Side-chain replacements in a nanobody against a DUF1330 protein

The target was a DUF1330 domain-containing protein from a Chloroflexota bacterium.

Target sequence: MGHIQVREFNHKKGTEMAGYLIAELNVTDQELFAEFATKIVELVKDYDGRYLVRGGETEVIEGDWSPQRVVVIEFDSYERVQAFAHSAEYKELAEIRSNSSTSSTIIVDGV

Starting nanobody binder, numbered sequentially along the chain: EVQLVESGGGLVQAGGSLRLSCVASGIRFLGHFVAWYRQPPGNERDWVATIDKGNTQYADSVKGRFTVSRDNAKNTLYLQMNSLEPEDTATYYCWDADRDIWGQGTLVTVSS

Predicted starting complex, target first:
């Protein structure tokens, strides 16, 4: 008499992977950039984001990439950083950033 | 604990000079976006000067009179203020934008 063993696979969706915003910037108007820099901190806090890198010193180890200023912000999930980056408030601040610097910004799903 | 501490304020006669210092502890200033602001009595804080890496910019009202500089070995930001005018009377603040921290300020009073 055989038995049927049903293996229960507990799905591991209980651990939410972080989401990240990564940017590089070259500041061109320091007074206007300072306005952006102050305001964006409050918005990051509103979305429970955490600065991991904000303008820290960089060293080129390999290749041609030599950014002036790097920003990395960690959020609780990729969905949270999507909500942040697509918010009306972020878009308003991004105009100040684009008028005070040249920049490239991405969001990235974490592991 | 990260702190910024300004010093060097005081009473000075119009036409005179002062050198303000902002000493950082708990962080390194190296390469940071750091600025001087000032708050005249009864008014809002106004931007004065910024240093970001080796690049400096100044408010029109202080160009040619004020110079911002940084001494990495002493972890200190300076504001050299020359040809002071009574309108320069204010509390001067140091701000590290990268950490979003302010010093407590140092009062400069310029008398006629």
């Amino acid at each position: 008499m055989g038995h049927i063993q049903v293996r229960e696979f507990n799905h591991k969706k209980g651990t939410e992977m972080a989401g990240y915003l990564i940017a590089e910037l070259n500041v061109t108007d320091q007074e206007l950039f300072a306005e952006f820099a102050t305001k964006i901190v409050e918005l990051v806090k509103d979305y429970d984001g955490r600065y991991l890198v904000r303008g820290g010193e960089t060293e080129v180890i390999e290749g041609d990439w030599s950014p002036q200023r790097v920003v990395v912000i960690e959020f609780d999930s990729y969905e949270r950083v999507q909500a942040f980056a697509h918010s009306a408030e972020y878009k308003e601040l991004a105009e100040i950033r684009s008028n005070s610097s040249t920049s490239s910004t991405i969001i990235v799903d974490g592991v | 604990e990260v702190q910024l501490v300004e010093s060097g304020g005081g009473l000075v006669q119009a036409g005179g000079s002062l050198r303000l210092s902002c000493v950082a502890s708990g962080i390194r200033f190296l390469g940071h976006f750091v600025a001087w602001y000032r708050q005249p009595p009864g008014n809002e804080r106004d931007w004065v000067a910024t240093i970001d890496k080796g690049n400096t910019q100044y408010a029109d009202s202080v160009k040619g009179r004020f110079t911002v500089s940084r001494d990495n070995a002493k972890n200190t930001l300076y504001l050299q203020m020359n040809s002071l005018e009574p309108e320069d009377t204010a509390t001067y603040y140091c701000w590290d934008a990268d950490r979003d921290i302010w010093g407590q300020g140092t009062l400069v009073t310029v008398s006629s």

The structures and binding effects described here, however plausible, are predictions and not measurements.

1. Judged against the starting design, N55S conferred essentially no change in predicted binding. Binder N55, in CDR2, made a hydrogen bond to target Q30 through its backbone, and serine kept it, as expected of a contact that needs no particular side chain. The starting sequence remained the working design.

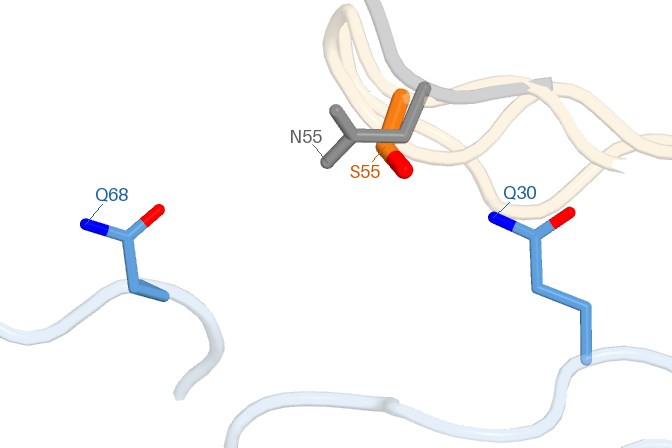
N55S beside target Q30 and Q68, with the old side chain in gray, the new one in orange and target residues in blue. Throughout, dashed lines are the polar contacts of just the one model drawn; some don't hold up in repeat predictions, and the text doesn't count them.

2. Variant T50F had decreased predicted affinity relative to the working design. Binder T50, in CDR2, lay against Q30 on a target helix, whereas the phenylalanine variant could not be placed reliably. The ring was probably too bulky for the space, and threonine was retained.

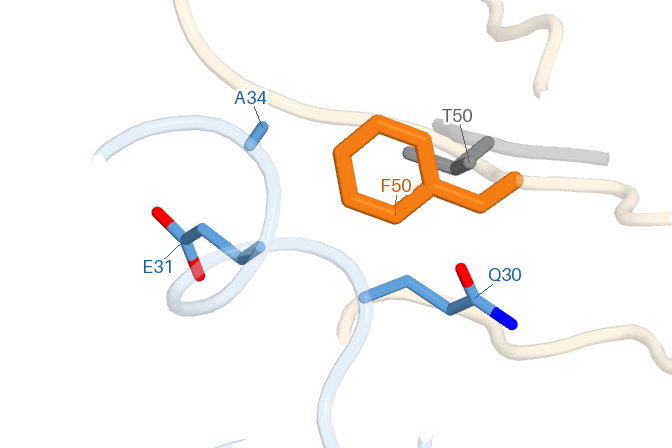
T50F with target Q30, E31 and A34.

3. Introducing F33Y into the binder sharply lowered its predicted affinity. Binder F33, in CDR1, nestled against target V27, Q30, F33 and A34. With tyrosine, no dependable complex emerged, so the replacement was dropped. This largely nonpolar patch may have offered the added hydroxyl neither room nor a hydrogen-bonding partner.

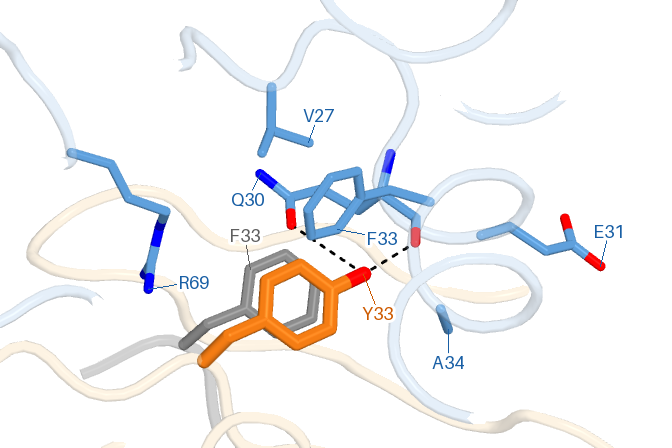
F33Y among target V27, Q30, E31, F33, A34 and R69.

4. The modelled interaction made by the F33H, Q57K variant lost much strength against the working design. Binder Q57, in CDR2, had rested on target Q30 and hydrogen-bonded to the backbone of target T28 and Q30. Lysine lacks its amide, and histidine made the ring at binder position 33 smaller and more polar. The binding mode became uncertain, and either replacement could have been responsible. Neither was kept.

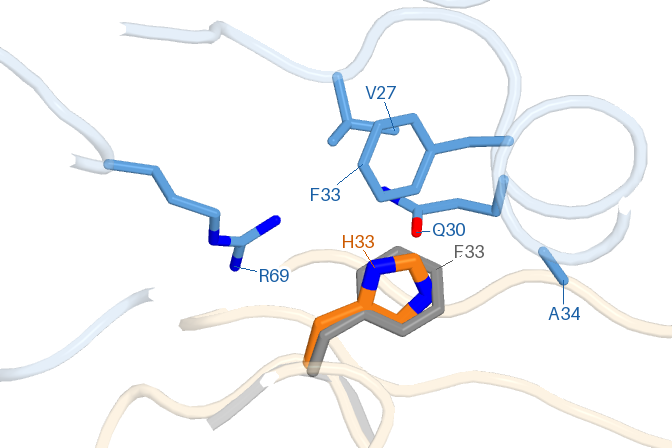
F33H with target V27, Q30, F33, A34 and R69.

5. Judged against the working design, F33M with T50Q conferred greatly diminished predicted binding. Both original binder residues had touched target Q30, but the variant had no well-defined position on the target. Methionine gave up a flat, rigid ring, while glutamine added length where threonine had fitted. Their effects could not be separated, and both were discarded.

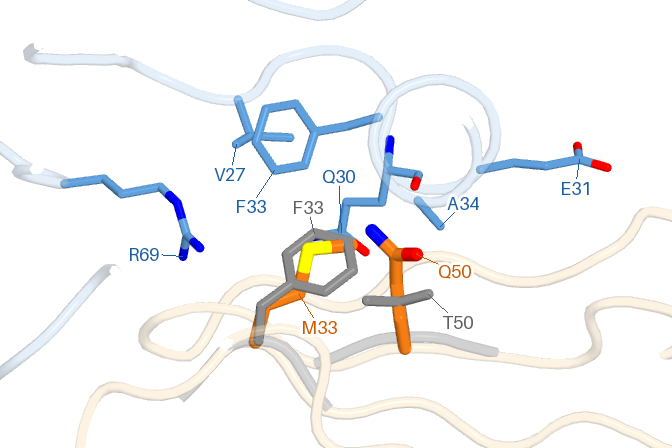
F33M and T50Q, laid onto the earlier design's pose, with target V27, Q30, E31, F33, A34 and R69.

6. Variant D52G showed a large decrease in computed affinity. Binder D52, in CDR2, only grazed target V27 and Q30, so its contacts did not explain why the glycine variant lacked a trustworthy pose. Removing the side chain may have loosened the loop. Aspartate stayed in the working design.

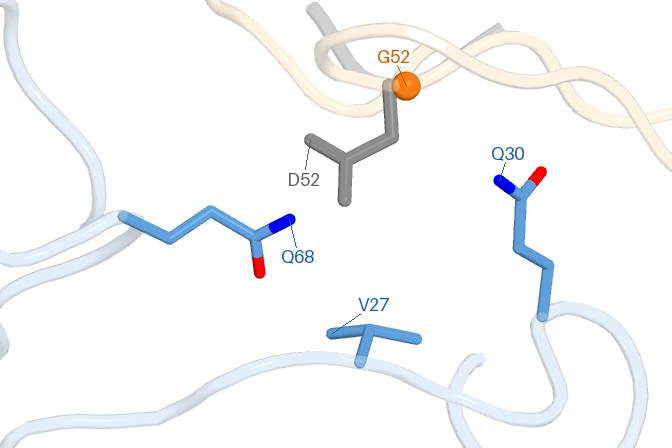
D52G near target V27, Q30 and Q68.

7. Introducing Q57F lowered the binder's predicted affinity and was not adopted. Phenylalanine could not supply the side-chain hydrogen bonds that binder Q57 made to the backbone of target T28 and Q30, and the variant's placement was unreliable. Exposed backbone at the start of this target helix apparently called for a polar partner.

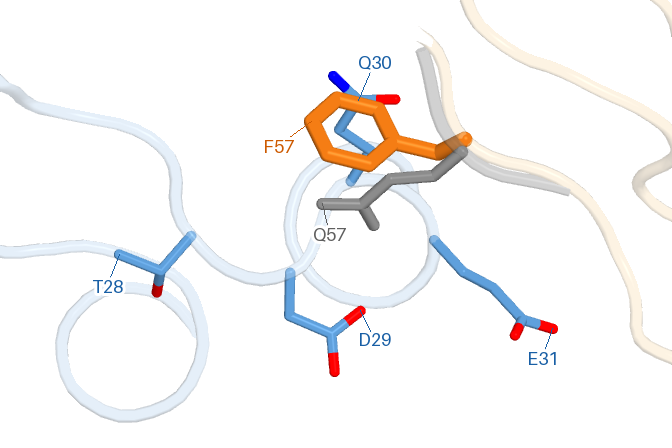
Q57F, laid onto the earlier design's pose, with target T28, D29, Q30 and E31.

8. The modelled interaction made by the N55K variant kept about the strength of the working design. Like asparagine and serine before it, the binder's lysine bonded to target Q30 through its main chain. Neither added length nor positive charge appeared to matter here, and the working design was unchanged.

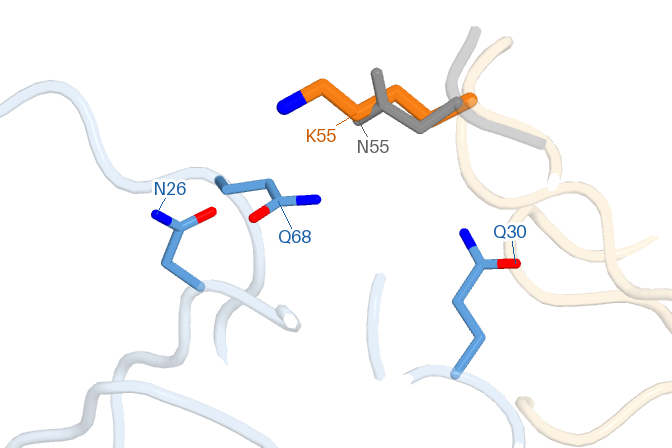
N55K near target N26, Q30 and Q68.

9. Judged against the working design, Q57N with D100W conferred much weaker predicted binding. Asparagine preserved the amide of binder Q57 but was a methylene shorter, perhaps too short to reach the target backbone. In CDR3, tryptophan put a large ring where binder D100 had merely brushed target V41 and R54. No convincing pose was found to distinguish these possible causes, and the pair was rejected.

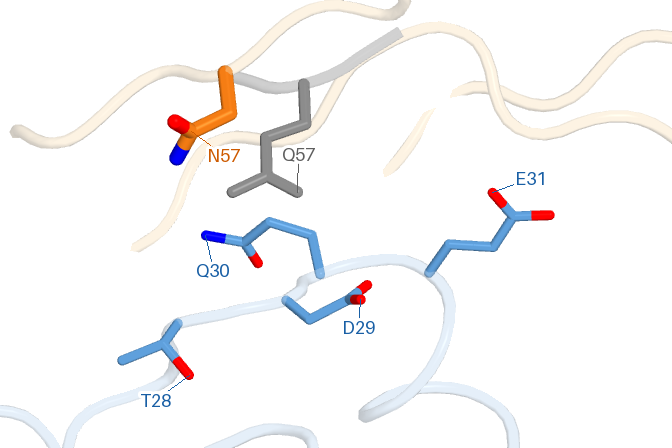
Q57N with target T28, D29, Q30 and E31.

10. Variant D98E had decreased predicted affinity. Binder D98, in CDR3, leaned on target R54 and formed a salt bridge with target R69, both strand residues. Glutamate carried the same charge, yet left the complex poorly defined, suggesting that the position of the carboxylate also mattered. Aspartate was retained.

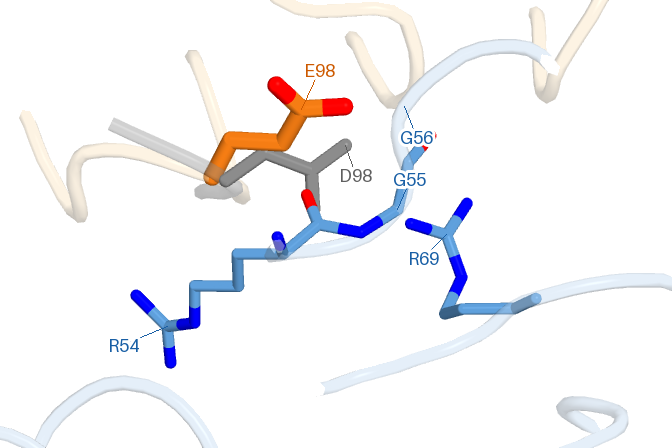
D98E with target R54, G55, G56 and R69.

11. Introducing H32N and T56I together raised the binder's predicted affinity. Binder H32, in CDR1, had made no persistent target contact, whereas the compact amide of N32 allowed hydrogen bonds to target E57 and the backbone of target G55. In CDR2, binder I56 only skimmed target Q30, as threonine had. Binder D98 gained contact with target G55, and binder L30 lost contact with target E57. The new bonds offered a plausible explanation, but neither replacement was tested alone. This variant became the working design.

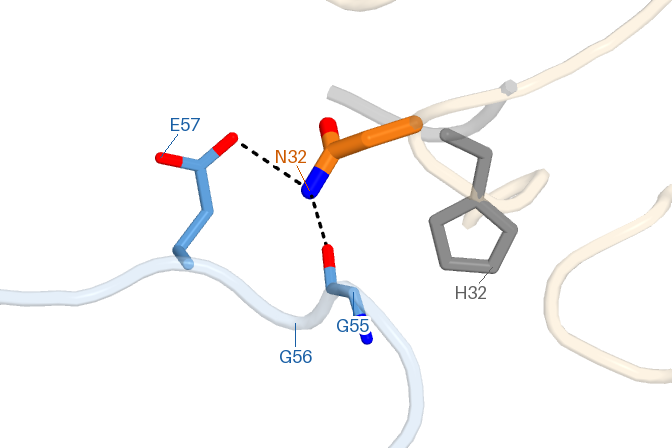
H32N beside target G55, G56 and E57.

12. The modelled interaction made by the Q57T, W95Y variant lost considerable strength against the new working design. Threonine shortened the binder side chain that had reached the backbone of target T28 and Q30. Tyrosine shrank the ring of binder W95, in CDR3, which had covered target A34. The variant could not be positioned with confidence, and either change might have accounted for the loss. Both were abandoned.

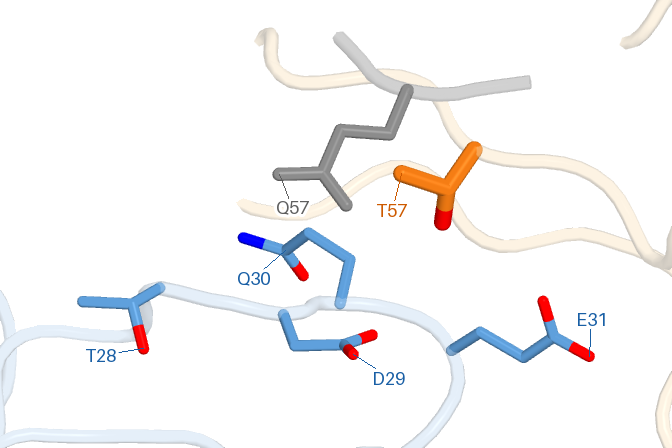
Q57T with target T28, D29, Q30 and E31.

13. Judged against the working design, I56L conferred greatly diminished predicted binding and was set aside. Binder I56 had made only glancing contact with target Q30, yet its isomer left no credible binding mode. The contacts did not account for this. Threonine and isoleucine both branch at the β-carbon, unlike leucine, and that branching may have supported the shape of CDR2.

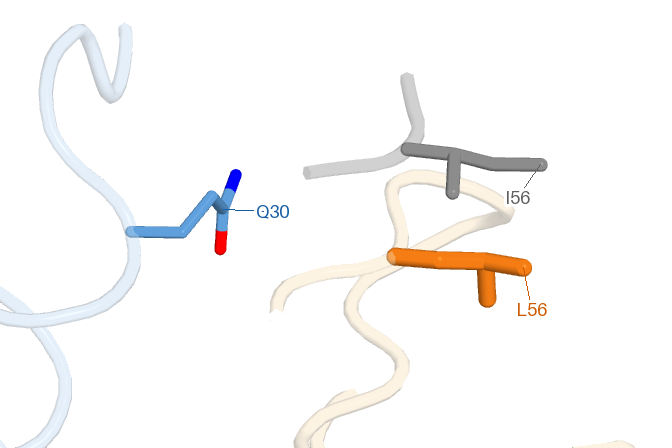
I56L near target Q30.

14. Variant D52N had increased predicted affinity relative to the working design. Where aspartate had hardly met the target, binder N52 settled against target Q30 and hydrogen-bonded to target Q68, although the backbone of binder Q57 lost its bond to target Q30. Taken with D52G, this suggested that the position benefited from a short polar side chain, preferably a neutral one able to donate a hydrogen bond. N52 joined the working design.

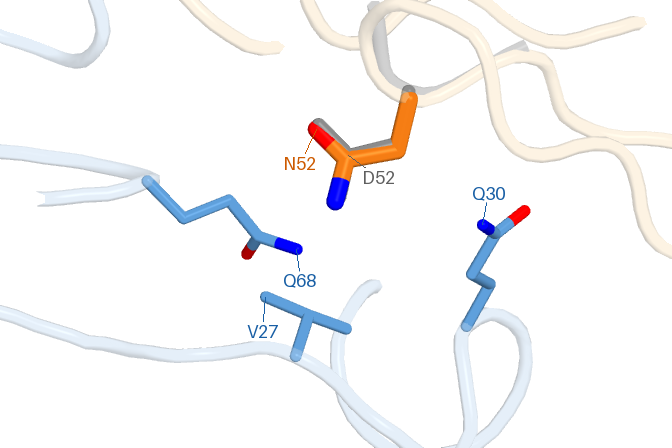
D52N with target V27, Q30 and Q68.

15. Introducing D98E into this updated binder lowered its predicted affinity, as it had earlier. This time the contacts could be read: binder E98 still lay against target R54 and G55, but the salt bridge to target R69 was gone. A new contact between binder W95 and target A37 evidently did not compensate. The extra methylene probably misplaced the charge, and D98 stayed.

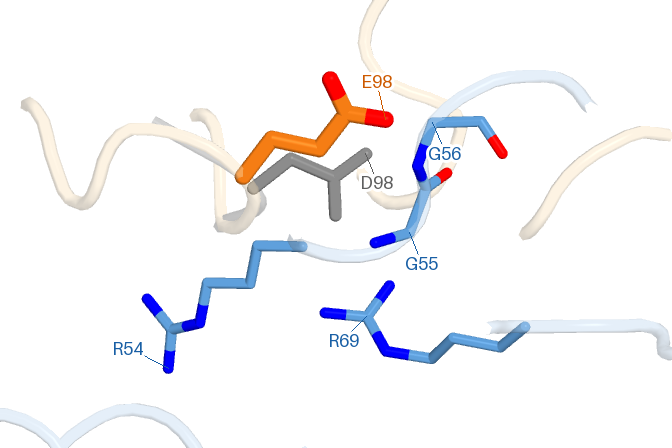
D98E in the updated binder, with target R54, G55, G56 and R69.

16. The modelled interaction made by the T50G variant gained strength over the working design. Binder T50 had pressed against target Q30, whereas glycine scarcely reached it, so added contact at this position was not the cause. Together with the loss seen for T50F, the result suggested a crowded site where removing the side chain let neighbouring residues fit better. G50 was carried forward.

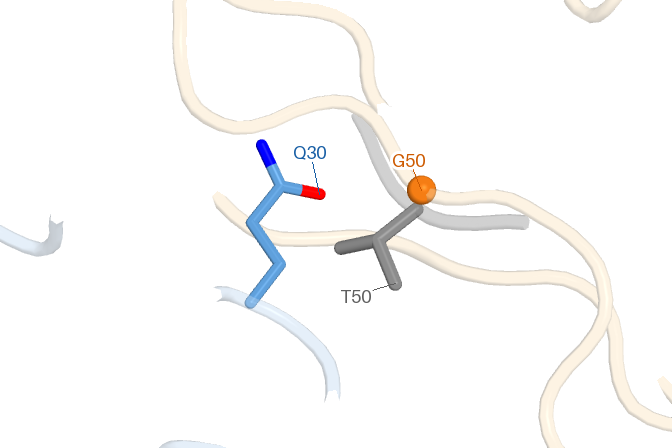
T50G beside target Q30.

17. Judged against the working design, A97L conferred no appreciable change in predicted binding. In CDR3, leucine kept the hydrogen bond from the binder's backbone to target R54 and added packing against target A34 and A37. Binder F33 regained contact with target V27, but binder K53 lost its packing on target Q68, as did binder W95 on target T38. Gains and losses may have cancelled, and alanine was retained.

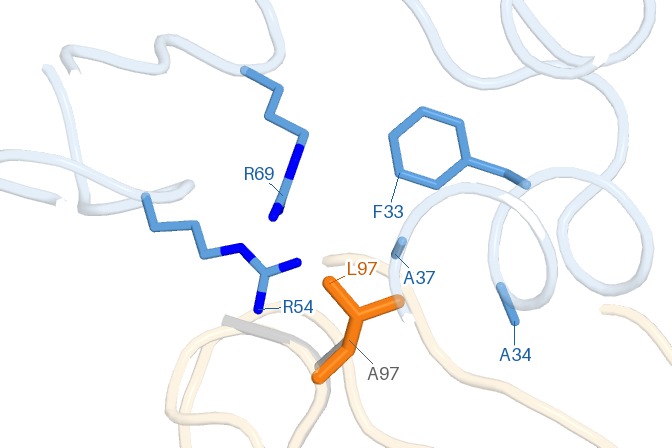
A97L with target F33, A34, A37, R54 and R69.

The best design overall was the variant from paragraph 16, carrying H32N, T50G, D52N and T56I. Its modelled interface was well defined, and its predicted binding was far better than that of the starting nanobody.

Final sequence: EVQLVESGGGLVQAGGSLRLSCVASGIRFLGNFVAWYRQPPGNERDWVAGINKGNIQYADSVKGRFTVSRDNAKNTLYLQMNSLEPEDTATYYCWDADRDIWGQGTLVTVSS

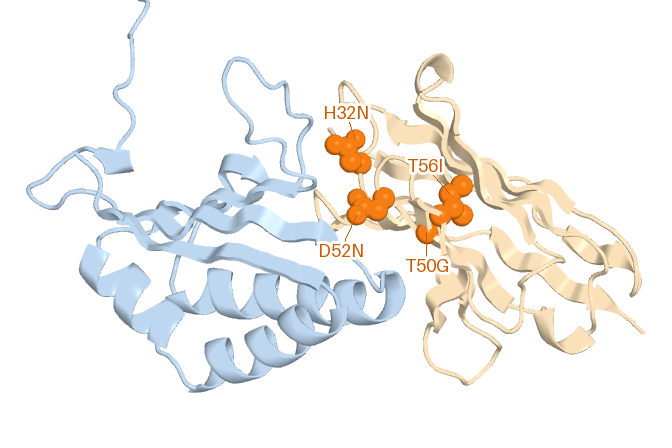
The whole final complex, with the target in pale blue, the binder in pale orange and side chains that differ from the start as orange spheres.

Against this target, the predictions favored aromatic packing along the helix that begins near target Q30. Binder F33 met target Q30 and F33, framework W47 met target Q30 and E31, and binder W95 covered target A34, A37 and T38, with binder D100 against target V41. Around this core they favored polar side chains of the appropriate reach: binder Q57 for the backbone of target T28 and Q30, binder N52 and K53 for target Q68, and binder D98 for the salt bridge to target R69. Binder N32, bonding to target G55 and E57, was favored jointly with I56.

The predictions also favored glycine at binder position 50, while positions 55 and 97, which hydrogen-bonded through their backbones, tolerated the side chains tried. The changes to avoid were bulk at binder position 50, glycine at 52, leucine at 56 and glutamate at 98. Every variant that replaced binder F33 or Q57 also lost predicted affinity, although several carried a second replacement.